Student: The target is CpcD from Cyanophyceae, with this sequence: MLLFTVEELEQRGIPYNQKSQFVFQGRLFTKTISFSQRIRETAIELYKSYLNSGVFCMLVETPEYVTICRQK

The starting binder is a nanobody of 122 residues: QVQLVESGGGSVQAGGSLRLSCAASGSVSGIYMVGWYRQAPGKQRELVAAIFDDGSTLYADFVKGRFTISRDNAKNTVYLQMNSLKPEDTAVYYCKALVIVDEERRIVDPYWGQGTQVTVSS

Where do they meet?

Tutor: All the structures and outcomes here are computed predictions, and none is an experimental measurement. Numbering runs sequentially along each chain, without an antibody scheme. The target's site comprises a strand from T32 to S36, loop residues R38 and I39, and a helical face from T42 to S53.

The binder's CDR3 pairs with that strand through the backbones of R105 and I107. In the same loop, L98 rests on target F35 and T42, while K96 and D109 form salt bridges with target E45 and R38, respectively. From CDR1, Y32 meets target I33 and M33 meets target L46. The binder's CDR2 residues F52 and L58 and framework Y37 lie against the helix.

Student: The first candidate carries Y59F in the binder's CDR2. How does it fare?

Tutor: It ranks about level with the start, which remains the current lead. Neither tyrosine nor phenylalanine makes a lasting contact with the target, so the missing hydroxyl probably has little role at the interface.

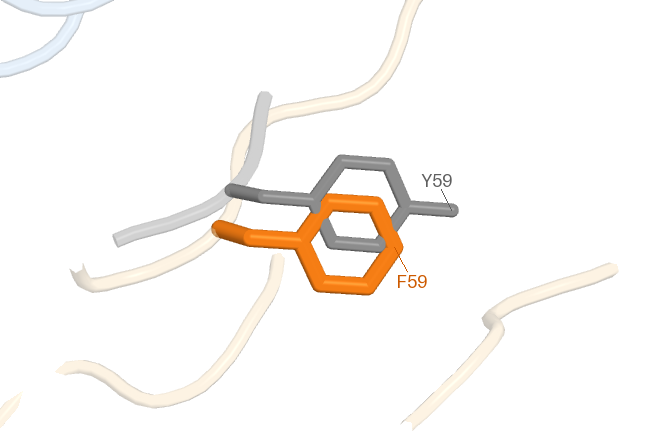
Binder substitution Y59F has no target residue near enough to draw; close-ups show the old side chain in gray, the new in orange and target residues in blue. Each close-up shows one of several predicted models, with close polar atoms joined by dashes; the discussion ignores those that don't recur across predictions.

Student: What about D109E in CDR3?

Tutor: It is predicted to boost binding and becomes the current lead. Glutamate keeps the salt bridge to target R38, and its extra methylene may let the loop settle differently. Binder R106 now hydrogen-bonds to the backbone of target T32 and S34, previously the job of binder R105, and binder I107 reaches target Y65. Meanwhile, binder K96 and L98 lose contacts with target T42, and binder M33 eases away from target L46.

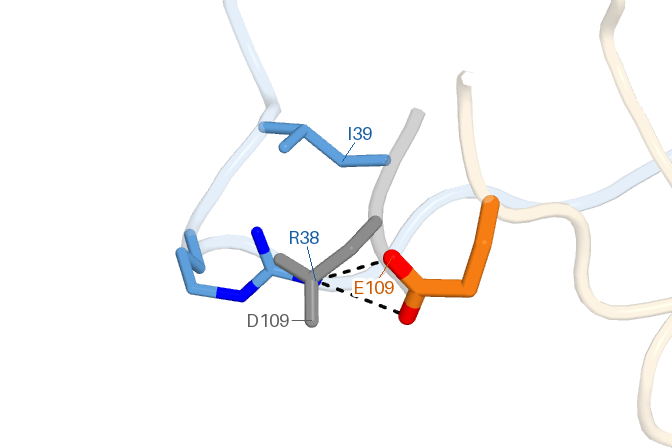
Binder substitution D109E with target R38 and I39.

Student: And R105W, in the same loop?

Tutor: The ranking hardly moves, so the current lead stays. Arginine here only grazes target S34 and Y65, and tryptophan only grazes S34. Neither the charge nor the large ring seems to find much to engage.

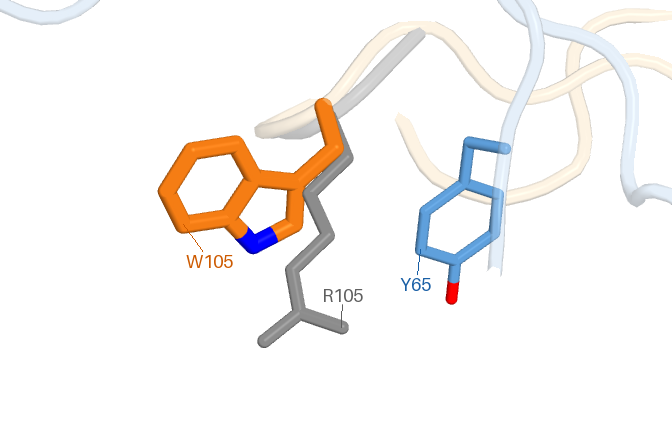
Binder substitution R105W beside target Y65.

Student: What happens with L98N in CDR3?

Tutor: It is a far poorer predicted binder. Leucine sits against target F35, whereas the asparagine variant cannot be placed reliably, leaving its contacts unknown. A plausible reason is the cost of burying a polar amide against a hydrophobic ring.

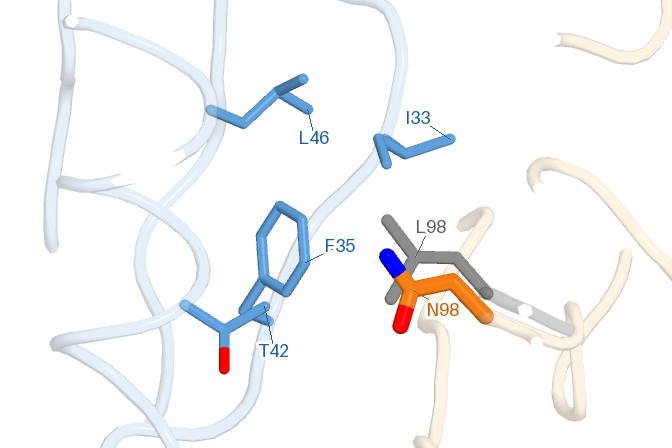
Binder substitution L98N with target I33, F35, T42 and L46.

Student: How does Y32S/L98F do, changing CDR1 and CDR3 together?

Tutor: That pair ranks lower. Serine scarcely reaches target I33, which the tyrosine covers. Phenylalanine extends position 98's contact from target F35 to I33 and T42. Binder D54 and S56 also gain polar contacts with target R70, and binder R105 with target S34. Losing the tyrosine ring may outweigh all this, but this candidate alone cannot separate the substitutions.

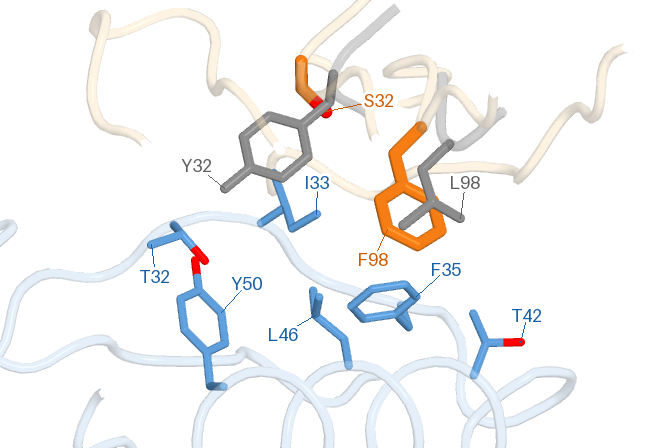
Binder substitutions Y32S/L98F with target T32, I33, F35, T42, L46 and Y50.

Student: And M33L/L98E, in those same loops?

Tutor: Together they are expected to hurt badly. In the current lead, M33 brushes target L46 and L98 leans on target F35, but this candidate has no dependable bound arrangement. I suspect the carboxylate is costly beside a hydrophobic surface, although M33L could contribute.

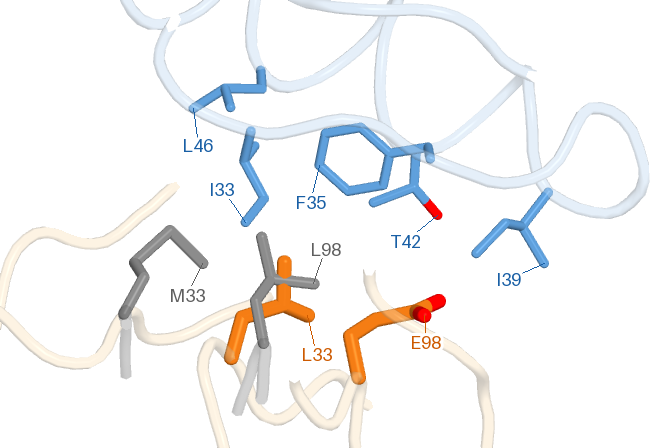
Binder substitutions M33L/L98E with target I33, F35, I39, T42 and L46.

Student: What does Y32V/D54E do, across CDR1 and CDR2?

Tutor: It is predicted to diminish binding. Valine still touches target I33, and the longer glutamate turns a marginal contact with target R70 into a salt bridge. Binder M33 regains target L46, and binder K96 and L98 regain target T42. These contacts don't explain the decline, and either substitution could be responsible.

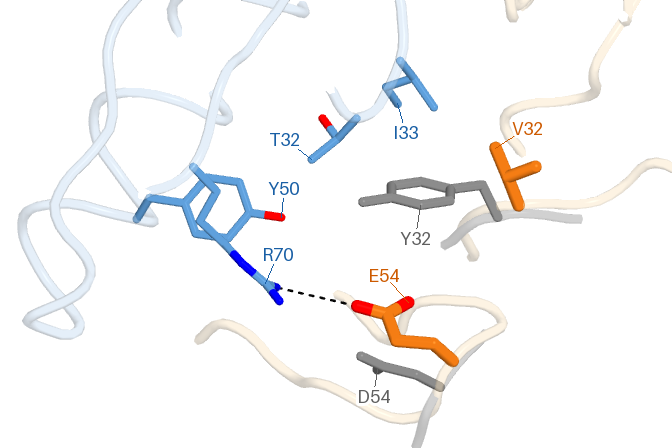
Binder substitutions Y32V/D54E with target T32, I33, Y50 and R70.

Student: How about Y32I on its own?

Tutor: It ranks far lower. Isoleucine lies against target I33, as tyrosine does. Elsewhere, binder K96 loses its salt bridge to target E45 while gaining a hydrogen bond to target T42, and binder M33 closes on target L46. A branched aliphatic side chain may seat the binder differently from a flat ring, so hydrophobicity alone seems insufficient here.

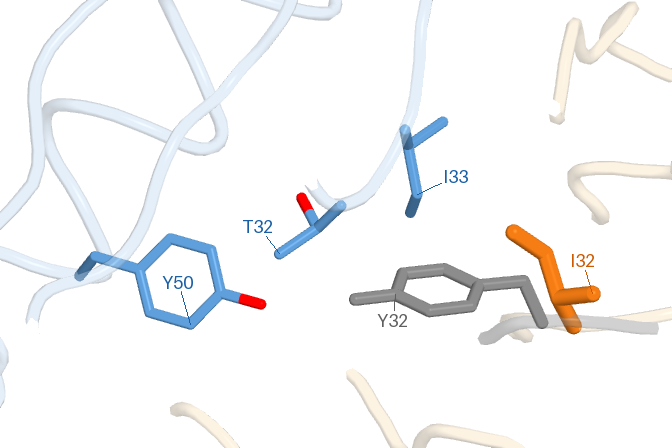
Binder substitution Y32I with target T32, I33 and Y50.

Student: And Y32D?

Tutor: By the model, that candidate is much less likely to bind. Aspartate remains against target I33, and binder D54 gains a salt bridge to target R70. However, a small charged group now replaces a broad ring beside a hydrocarbon side chain, probably giving up water with little in return.

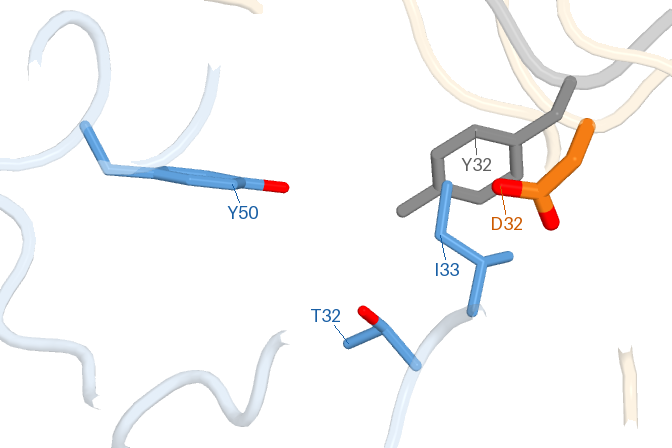
Binder substitution Y32D with target T32, I33 and Y50.

Student: What about its CDR1 neighbour, with M33R?

Tutor: Predicted binding falls sharply. Where methionine only skims target L46, arginine presses against it and forms a salt bridge with target E45. Target Y50 gains a hydrogen bond from binder Y32 but loses its packing with binder L58. The cause is unclear, though arginine may crowd the helix or bring excess positive charge near binder K96, which already pairs with that glutamate.

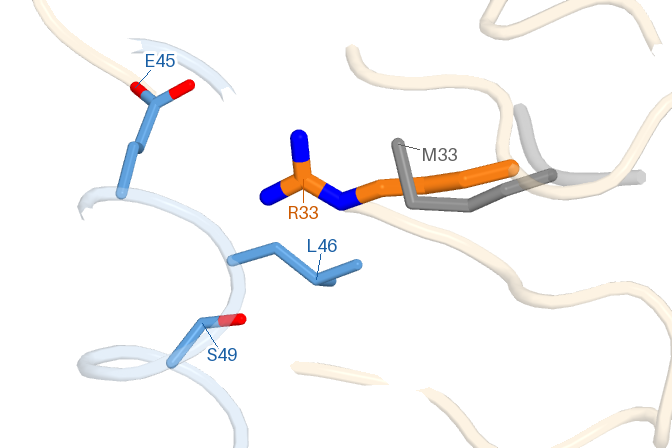
Binder substitution M33R with target E45, L46 and S49.

Student: How does L98F fare alone?

Tutor: It comes out about even, and the current lead keeps leucine. Phenylalanine retains target F35 and adds T42 and L46, while binder Y32 picks up target T32 and Y50. There seems to be room for a larger hydrophobic group, without a clear reward. This also points to the serine as the likely liability in Y32S/L98F.

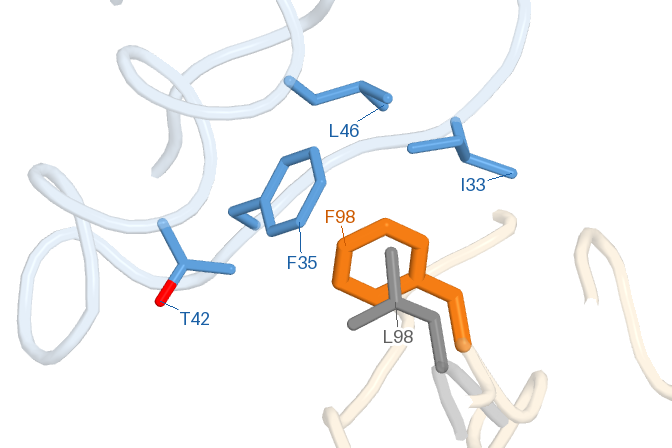
Binder substitution L98F with target I33, F35, T42 and L46.

Student: What comes of Y32W/P110Q, in CDR1 and CDR3?

Tutor: This is a better predicted binder, and it becomes the current lead, with D109E retained. Tryptophan spreads over target T32, I33 and L46, where tyrosine rests on I33 alone. Glutamine preserves proline's contact with target I39 and adds a hydrogen bond to target T42. Binder D61 also gains a hydrogen bond to target N52, and binder L98 and I100 settle against target T42 and I33, respectively. Both the wider ring and the new amide plausibly help, but neither is examined alone.

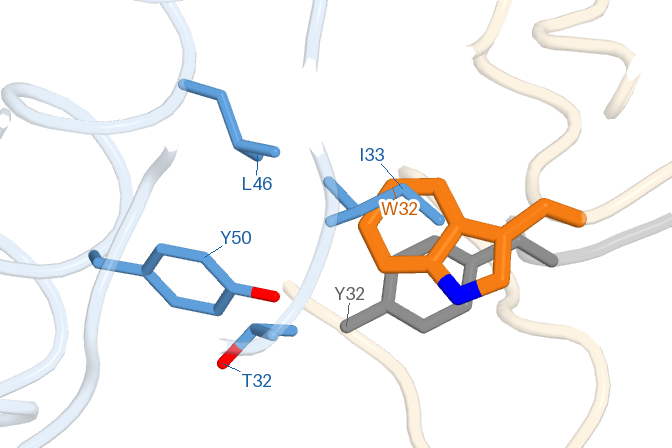
Binder substitution Y32W with target T32, I33, L46 and Y50.

Student: From that design, what does L98V do?

Tutor: It is expected to hurt greatly. Leucine fits against target F35 and T42, but valine, a carbon shorter, hardly reaches either. Target L46 loses binder F52 and gains binder M33, and binder E109 loses a hydrogen bond to target S36. Position 98 appears to need reach as well as hydrophobicity.

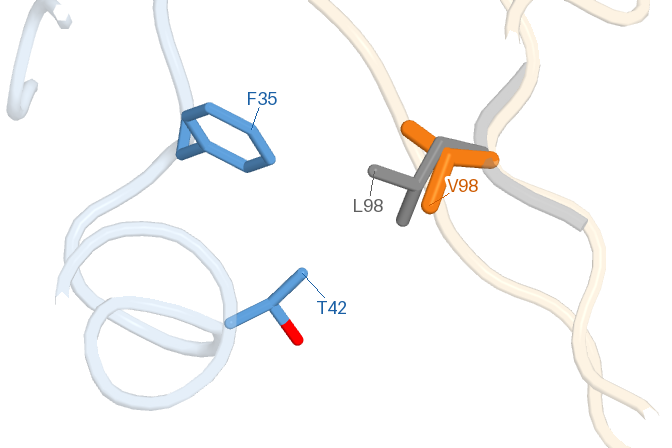
Binder substitution L98V with target F35 and T42.

Student: And E109F in CDR3?

Tutor: It ranks far below the current lead. Glutamate offers a salt bridge to target R38 and a hydrogen bond to target S36. Phenylalanine's side chain can supply neither and finds no stable partner. The strand pairing also seems to shift: binder R106 leaves target T32 and I33 for Y65, while binder I107 takes up target I33 and S34. Binder D61 loses target N52 as well.

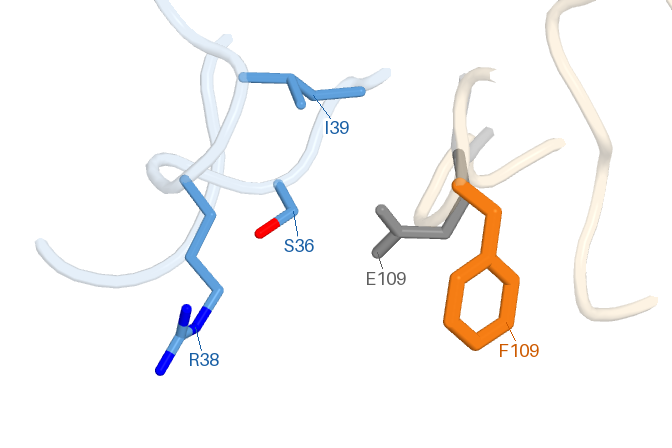
Binder substitution E109F with target S36, R38 and I39.

Student: What about L98I/V108H, both in CDR3?

Tutor: The model makes this pair much less likely to bind. In the current lead, L98 contacts target F35 and T42, while V108 lies on target I33 and F35 and pairs its backbone with target S34. The candidate's placement is too uncertain to describe. Isoleucine branches closer to the backbone and histidine is more polar than valine, so either might disturb this hydrophobic patch.

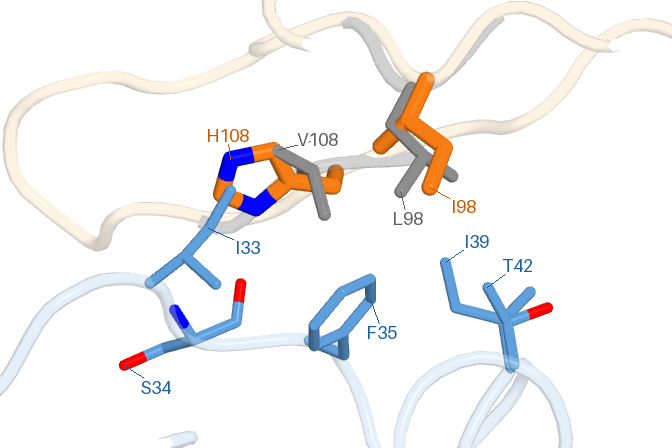
Binder substitutions L98I/V108H with target I33, S34, F35, I39 and T42.

Student: How does Y59W in CDR2 compare?

Tutor: It makes no appreciable difference to the ranking and is not carried forward. Both rings merely brush target S53. Together with Y59F, this suggests a peripheral position that tolerates different aromatics.

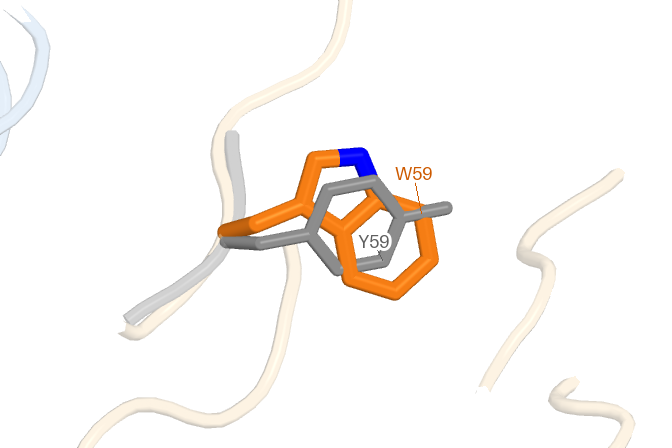
Binder substitution Y59W, with no target residue near enough to draw.

Student: And E109L in CDR3?

Tutor: It is predicted to diminish binding severely. Leucine gives up glutamate's bonds to target S36 and R38 and makes no persistent contact of its own, although binder L58 gains target S49. As with phenylalanine, a hydrophobic side chain seems ill suited to this polar spot.

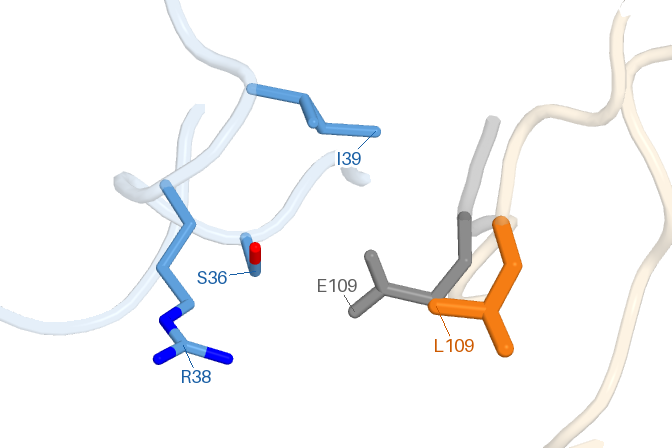
Binder substitution E109L with target S36, R38 and I39.

Student: Which design ranks highest overall?

Tutor: The one carrying Y32W/D109E/P110Q. It ranks far above the start, and its interface is predicted with confidence. Its sequence is: QVQLVESGGGSVQAGGSLRLSCAASGSVSGIWMVGWYRQAPGKQRELVAAIFDDGSTLYADFVKGRFTISRDNAKNTVYLQMNSLKPEDTAVYYCKALVIVDEERRIVEQYWGQGTQVTVSS

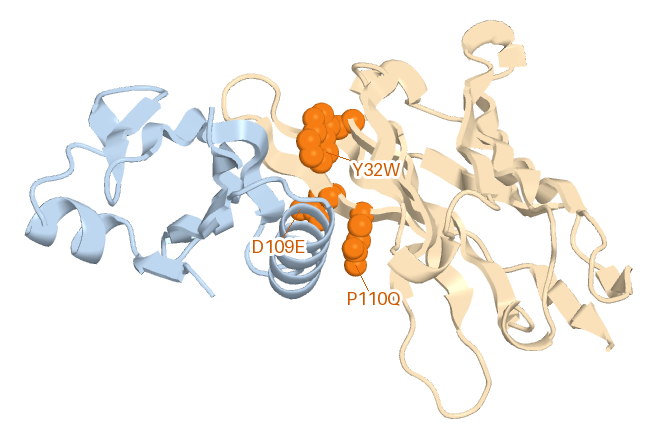
The whole final complex, with the target in pale blue, the binder in pale orange and the side chains of Y32W/D109E/P110Q as orange spheres.

Student: So what does this target want from a binder?

Tutor: The predictions favor a CDR3 that pairs with the target's strand, here through binder R106 and V108, and covers target I33 and F35 with hydrophobic side chains such as binder L98, I100 and V108. At binder position 98, leucine and phenylalanine do about equally well. Position 32 favors a broad aromatic ring, with the best result coming from tryptophan together with glutamine at 110. Position 109 favors an acid facing target R38 and S36, glutamate more than aspartate.

Along the helix, binder Y37 and K96 engage target E45, binder F52 and L58 cover target Y50, and binder D61 reaches target N52, though no candidate varies those positions.

The predictions argue against small or aliphatic residues at binder position 32, short or polar ones at 98, arginine at 33 and hydrophobic ones at 109. Aromatic swaps at 59 and 105 change little. An added contact, even a salt bridge, is no guarantee of a higher rank, and the favored designs keep the ring at 32, the hydrophobic reach at 98 and the acid at 109 together.